The target is a PqqD family protein from Polaromonas sp.

Target sequence: MQHVSYELASPDVVGEKFQEGMFILSLKSGKYFDVGNRYVALLKAFESGISVQALKQAAEQIETGAGNQITDAVNKLDFFDLLREVPASIFEVNREVCEEIFAAGSTFHIDSHDDLLELIGADPVHAVDPDTGKIIYQTGT

Starting minibinder: NLYEYVKRKYSPVQLKPLYKIYIILKKAKEKLSKNPDDDDVKENLRIVEFRLFRIEIILTIAGIV

The two are predicted to dock like this:
Amino acid sequence: MQHVSYELASPDVVGEKFQEGMFILSLKSGKYFDVGNRYVALLKAFESGISVQALKQAAEQIETGAGNQITDAVNKLDFFDLLREVPASIFEVNREVCEEIFAAGSTFHIDSHDDLLELIGADPVHAVDPDTGKIIYQTGT
Amino acid sequence: NLYEYVKRKYSPVQLKPLYKIYIILKKAKEKLSKNPDDDDVKENLRIVEFRLFRIEIILTIAGIV
């Protein structure tokens, strides 16, 4: 049985925890993701070295079929190319580990956004004459 | 007045995610700088520095940083 864990696919994929979840940024694509606290807890569990199989087994001790929630959550992040497989170091955990993940939020929530490059490409300095402070008339600006 | 132009163009809804991305990029720059010899890290540093430059201008003019 192959035991794998996950991490964000550095150096391209970077993330930071904020008060109500996490923001994840893919540097090359410019896409960014707002993820909920369940994902924060899931990623922290993987960072600790816990295998995805260990988490699924612990989830099944809570409720039949809850292991599918772990699988679906991982598949969603993988669909966005946010994860890299790494060797796991912890192969069994108590169900309380998954209870803490599920308690961190109501669902595994992720929103994707692709407007970053447009936002930073709208350079306000280039749209304004630096000598006079007046708007420079240009097509599409 | 350049500051008034930026404040009119960028609403708080747009500035909030830009600030969070700014924080991510600042920390990414610090982390990537620790492994500067990797070619993939070098490319990612270039991307990070370019985006930081543009975001810092926007946030500074908006009075956030």
């Amino acid at each position: 049985m192959q035991h794998v864990s996950y991490e964000l696919a550095s150096p391209d994929v970077v993330g930071e925890k904020f008060q109500e979840g996490m923001f994840i940024l893919s540097l090359k694509s410019g896409k960014y993701f707002d993820v909920g606290n369940r994902y924060v807890a899931l990623l922290k569990a993987f960072e600790s070295g816990i295998s995805v199989q260990a988490l699924k087994q612990a989830a099944e001790q809570i409720e039949t079929g809850a292991g599918n929630q772990i699988t679906d959550a991982v598949n969603k992040l993988d669909f966005f190319d946010l994860l890299r497989e790494v060797p796991a170091s912890i192969f069994e955990v108590n169900r309380e580990v998954c209870e803490e993940i599920f308690a961190a939020g109501s669902t595994f929530h992720i929103d994707s956004h692709d407007d970053l490059l447009e936002l930073i490409g709208a350079d306000p300095v280039h749209a304004v004459d630096p000598d006079t402070g007046k708007i420079i008339y240009q097509t599409g600006t | 007045n350049l500051y008034e132009y930026v404040k009119r163009k960028y609403s708080p809804v747009q500035l909030k995610p830009l600030y969070k991305i700014y924080i991510i990029l600042k920390k990414a720059k610090e982390k990537l700088s620790k492994n500067p010899d990797d070619d993939d890290v070098k490319e990612n540093l270039r991307i990070v520095e370019f985006r930081l430059f543009r975001i810092e201008i926007i946030l500074t003019i908006a009075g956030i940083v």

All structures and binding outcomes here are predictions from modelled interfaces, not measurements.

The first trial combines K20→A and I57→L in the binder. K20, on helix 2, lies against the target's F18 and F23, while I57, on helix 3, only grazes target V125. Predicted binding is far weaker, and the starting design remains the template, the best design so far. The mutant cannot be placed reliably, so there are no new contacts to inspect. Lysine's long aliphatic stem can cover aromatic rings that alanine cannot reach, which makes K20→A the likelier cause, though neither mutation is tested alone.

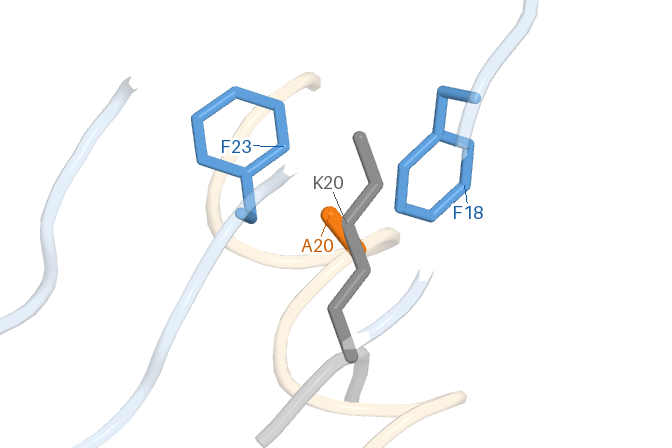
K20→A beside target F18 and F23, with the old side chain in gray, the new one in orange and target residues in blue. In every panel, a dashed line is a polar contact in that particular model; the text goes by what most predictions agree on, which may be fewer bonds.

Trial 2 is R51→Y on helix 3, where the arginine hydrogen bonds to the backbone of target L27 and rests on target I120. The modelled interface improves, and this becomes the template. Tyrosine gives up the hydrogen bond but packs against both L116 and I120 of the target, a nonpolar patch that plausibly suits an aromatic ring. The pose also shifts: binder Y10 settles on target L119, and binder N44 hydrogen bonds to target D12 and the P11 backbone. Binder I24 leaves target F18, and binder D40 loses its salt bridge to target K28. The benefit may come from this repositioning as well as from the ring.

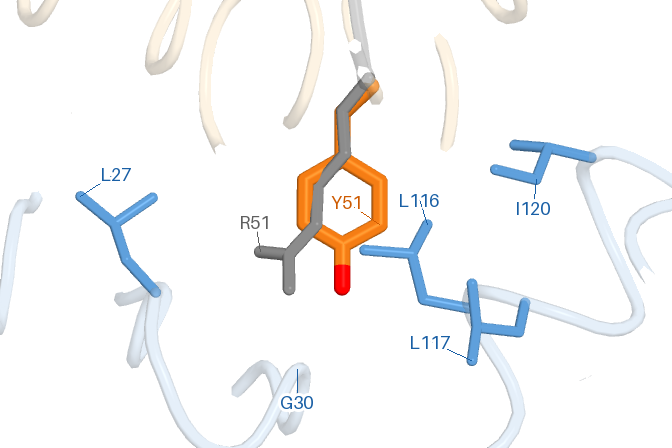
R51→Y, with the old binder overlaid on the new pose, among target L27, G30, L116, L117 and I120.

Trial 3 makes I21→L on helix 2, at a residue touching the target's F23, Y32 and L116. The prediction hardly moves, so I21 stays. Leucine keeps F23 and Y32 and swaps L116 for target L25, apparently an even trade of hydrophobic neighbors.

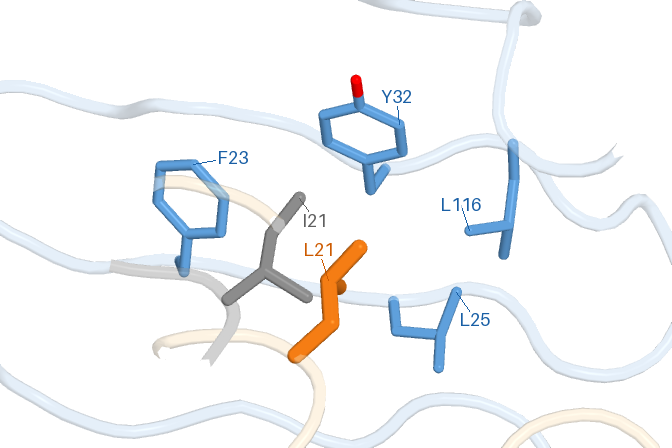
I21→L with target F23, L25, Y32 and L116.

In trial 4, I57→T replaces a helix 3 residue that has no lasting contact with the target in this template. The design ranks about the same and is not kept. Threonine makes no lasting contact either, and the tolerance here adds to the suspicion that K20→A caused the loss in trial 1.

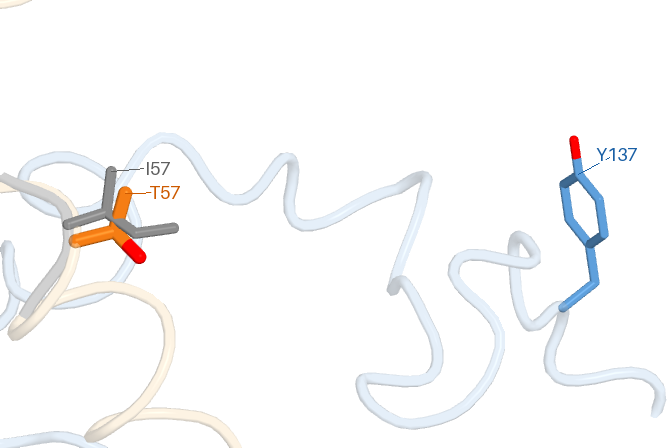
I57→T near target Y137.

Trial 5 pairs L2→E on helix 1 with V41→I on helix 3. Neither original residue touches the target consistently. Predicted binding is essentially unchanged, and the template stands. The pose shifts and the longer isoleucine reaches target P11, while E2 finds no partner. That extra contact seems to be worth little.

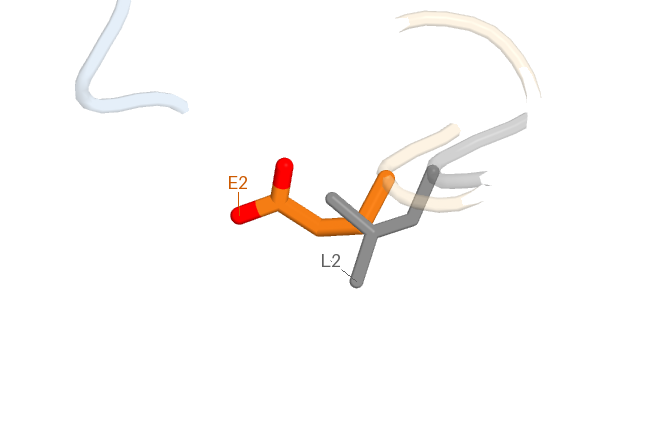
L2→E, with the old binder overlaid on the new pose and no target residue close enough to draw.

Trial 6 takes L2→E alone, again changing a leucine that sits outside the interface. It comes out level in the prediction and is dropped. Glutamate also stays clear of the target, which probably explains why swapping a hydrophobic residue for a charged one matters so little.

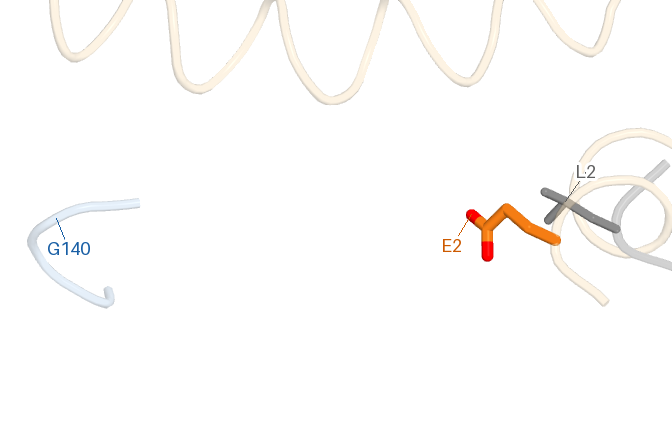
L2→E with target G140.

Trial 7 is L18→A on helix 2, where the binder's leucine packs against target L119. The mutation is predicted to destabilize the complex, so L18 is retained. Alanine still touches L119, but the pose moves and binder L2 meets target P124. A methyl group buries much less surface than leucine, so the likely problem is thinner packing even though the contact survives.

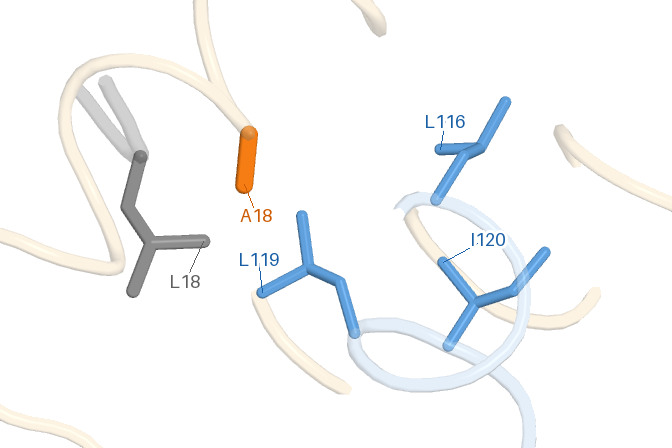
L18→A beside target L116, L119 and I120.

Trial 8 changes three helix 3 residues with R46→Y, F53→V and I57→M. None of the three has a regular partner on the target. The design neither gains nor loses in the prediction, and the template stays. Y46 reaches target Y137, while V53 and M57 remain unengaged. An added aromatic contact outside the main site brings no evident benefit in this combination.

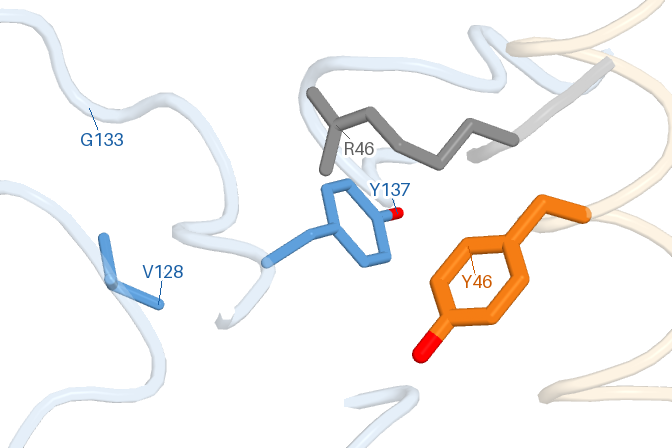
R46→Y near target V128, G133 and Y137.

Trial 9 brings together L32→F on helix 2 with F53→V and R54→F on helix 3. Binder L32 just brushes target P11, F53 has no stable contact, and R54 lies on target I120. Predicted binding is stronger, and all three mutations enter the template. F32 packs against the target's P11 and L27, F54 stays on I120, and V53 remains out of contact.

Nearby, binder D40 regains its salt bridge to target K28 and touches P11, although it also approaches the like-charged target D12. Binder A28 loses target V14, and binder N44 loses its bond to the P11 backbone. Fuller coverage of nonpolar surface by the new rings is a reasonable explanation, but this trial cannot apportion the credit.

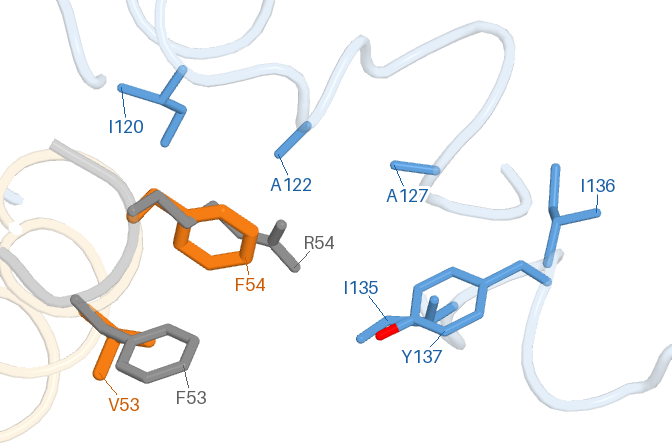
R54→F and F53→V near target I120, A122, A127, I135, I136 and Y137.

Trial 10 combines I21→L, V41→I and F54→P. In the template, binder I21 touches target F23, Y32 and L116, V41 touches target P11, and F54 touches target I120. The result is a predicted tie, and nothing is carried forward. L21 again trades L116 for target L25, and the other two positions keep their partners. Binder N44 recovers its bond to the P11 backbone, while binder I24 loses target L25 and D40 moves away from target P11 and D12. Proline usually strains a helix, and the contacts do not explain why it is tolerated here.

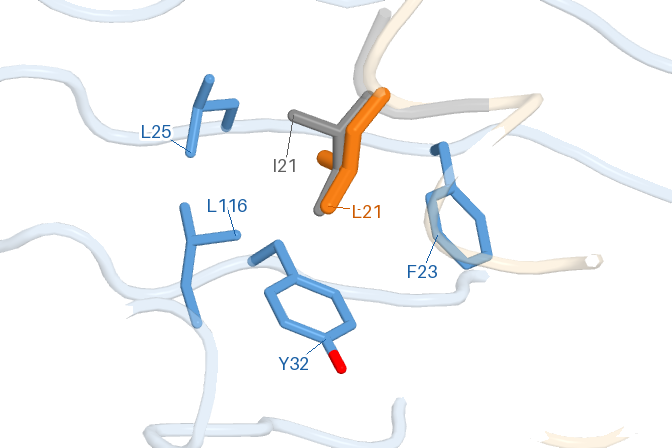
I21→L among target F23, L25, Y32 and L116.

Trial 11 makes P17→H and K31→E, both on helix 2. The proline sits on target F23, and the lysine has only a glancing contact with target S10. This pair comes out ahead in the prediction and becomes the template. H17 packs against the target's F23 and Y32 and hydrogen bonds to Y32, while E31 has no persistent contact. Binder K9 loses a hydrogen bond to the target E118 backbone, binder I21 loses F23, and binder D40 is no longer close to target D12.

Histidine offers both a flat ring and polar nitrogens, a good match for a tyrosine neighbor. That makes it the more obvious contributor, although a charge effect from K31→E cannot be excluded.

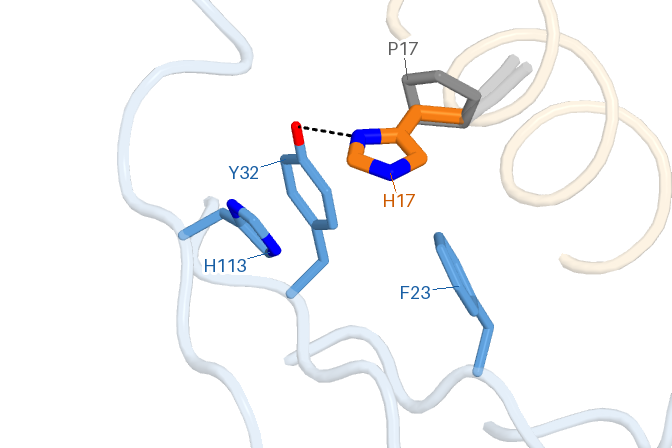
P17→H with target F23, Y32 and H113.

Trial 12 tries Y5→N on helix 1 and D40→E in the loop before helix 3. Y5 has no consistent contact in this template, and D40 skims target P11. The modelled interface is about as good as before, so neither is adopted. N5 stays unengaged. E40 packs on P11 but brings its negative charge near target D12, and those effects may cancel.

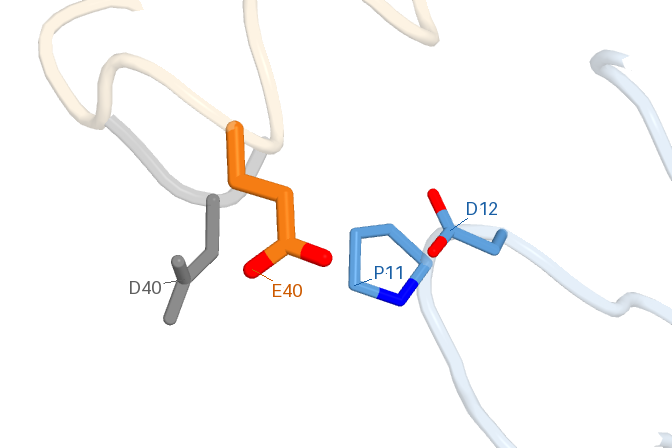
D40→E next to target P11 and D12.

Trial 13 consists of I21→L, R46→E and F54→P. Binder I21 now touches only target Y32, R46 has no regular partner, and F54 rests on target I120. The ranking is effectively unchanged, as is the template. L21 adds target F23 and L25, P54 keeps I120, and E46 makes no firm contact. Binder F50 reaches target L117, and Y51 packs on target L27 and bonds to its backbone, but Y51 and I58 both leave I120. The packing seems redistributed more than improved.

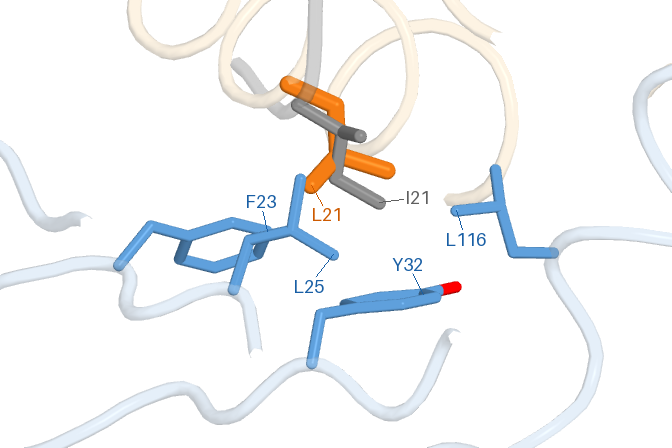
I21→L against target F23, L25, Y32 and L116.

Trial 14 restores two starting arginines with Y51→R and F54→R. The tyrosine covers target L116 and I120, and the phenylalanine also covers I120. Predicted binding stays about level, and the template keeps both rings. In a shifted pose, both arginines lie on I120 and hydrogen bond to the target backbone, R51 at L27 and R54 at G121, while binder I47 loses target L27. Those bonds may compensate for the missing rings. Tyrosine's advantage in trial 2 therefore seems to depend on the surrounding sequence and pose.

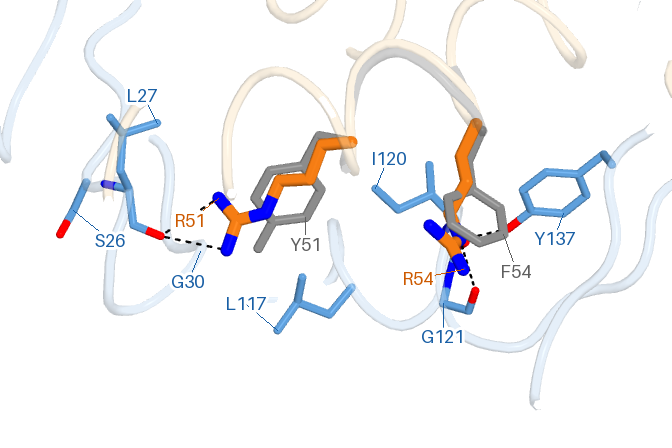
Y51→R and F54→R, with the old binder overlaid on the new pose, near target L27, L117, I120 and G121.

Trial 15 is V53→F with F54→N. The valine is out of steady contact, and the phenylalanine leans on target I120. Again the prediction shows no real difference, and the template is kept. F53 finds no partner, while N54 still touches I120. Undoing one mutation from trial 9 and replacing another costs nothing apparent, which points indirectly to L32→F as the useful one in that group.

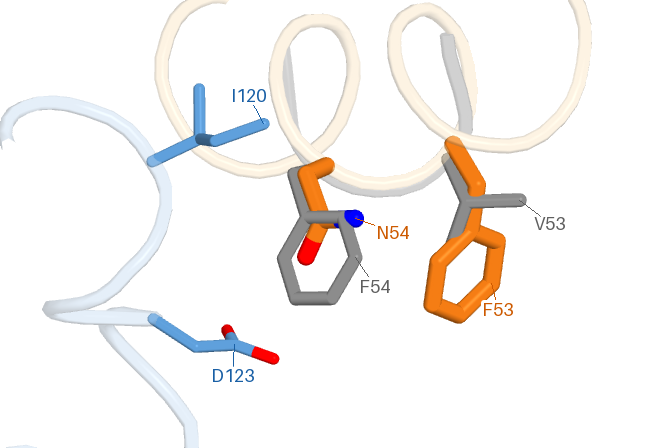
F54→N and V53→F, with the old binder overlaid on the new pose, near target I120 and D123.

Trial 16 makes Q14→R on helix 2, where the glutamine packs against target L119. The mutant ranks alongside the template and does not replace it. Arginine keeps L119 and adds a salt bridge to target D115. Such ion pairs often yield little because both charges must shed water, which may be the case here.

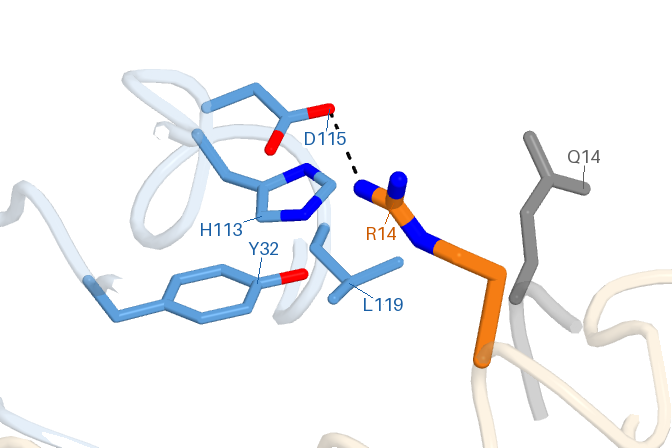
Q14→R with target Y32, H113, D115 and L119.

Trial 17 is V41→M, at a binder position that only just reaches target P11. The complex is predicted to be about equally stable, so valine stays. Methionine packs on P11, and binder Y51 gains a hydrogen bond to the target L27 backbone. As with isoleucine, a longer side chain here adds little, perhaps because binder F32 already covers P11 in this template.

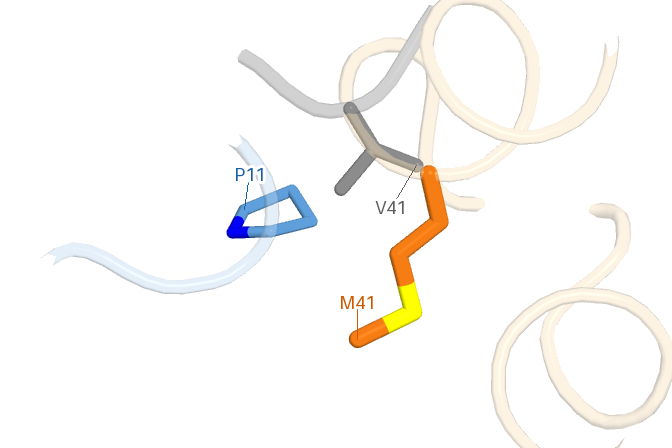
V41→M beside target P11.

Trial 18 makes Q14→V, replacing the binder's glutamine on target L119. The modelled interface holds steady, and the mutation is not kept. Valine maintains the L119 contact, but binder L18 loses its own. Binder I47 gains target P124, and F50 gains target D123 and P124. With glutamine, arginine and valine performing alike, position 14 appears to accept quite different ways of touching L119.

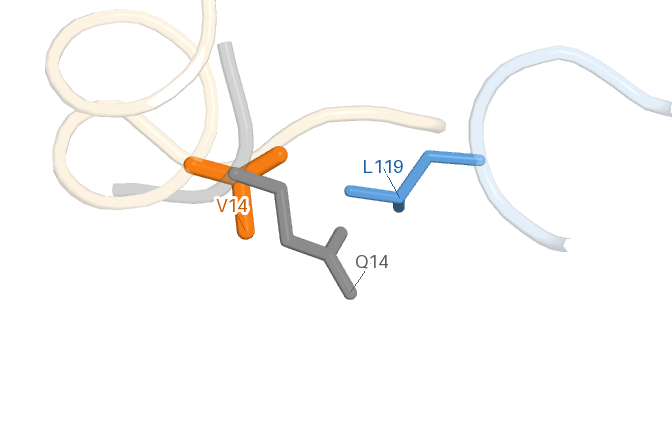
Q14→V next to target L119.

The best design overall is the template from trial 11, carrying P17→H, K31→E, L32→F, R51→Y, F53→V and R54→F. It ranks far higher than the starting design, and its interface is predicted with confidence.

Final minibinder: NLYEYVKRKYSPVQLKHLYKIYIILKKAKEEFSKNPDDDDVKENLRIVEFYLVFIEIILTIAGIV

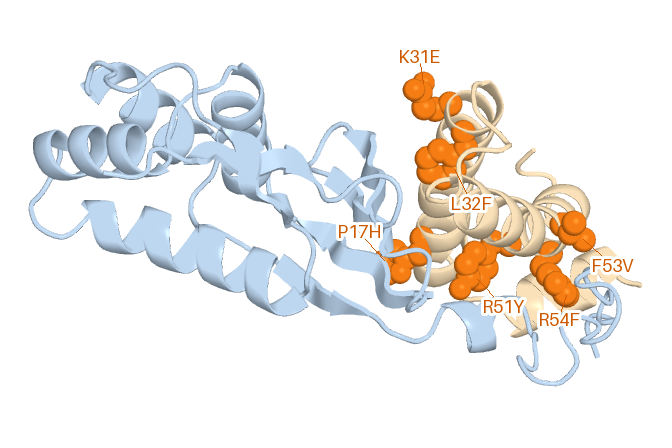
The final complex, with the target in pale blue, the binder in pale orange and the side chains that differ from the start as orange spheres.

For this target, the predictions favor broad nonpolar coverage from binder helices 2 and 3, with a few polar partners. On helix 2, they favor a substantial hydrophobic residue at 18 against target L119, and probably a long side chain at 20 across target F18 and F23. Position 21 accepts isoleucine or leucine. Histidine at 17, bonded to target Y32, and phenylalanine at 32, over target P11 and L27, both look useful, though each arrived with other mutations. Binder I24 spans the target strands around V14 and F23, and binder K27 pairs with target E16, but neither is varied.

On helix 3, binder positions 50, 51, 54, 55 and 58 surround target I120, while I47 and V48 cover target L27 and N44 bonds to target D12. Tyrosine is favored at 51, although arginine matches it in a later design that also has R54. Position 54 tolerates aromatic, polar and charged residues.

The predictions argue against trimming binder position 18, and probably 20, to alanine. They show little to gain from the mutations tried at 2, 5, 46, 53 and 57, from extra bulk at 41, from a salt bridge at 14, or from a longer acid at 40 beside target D12.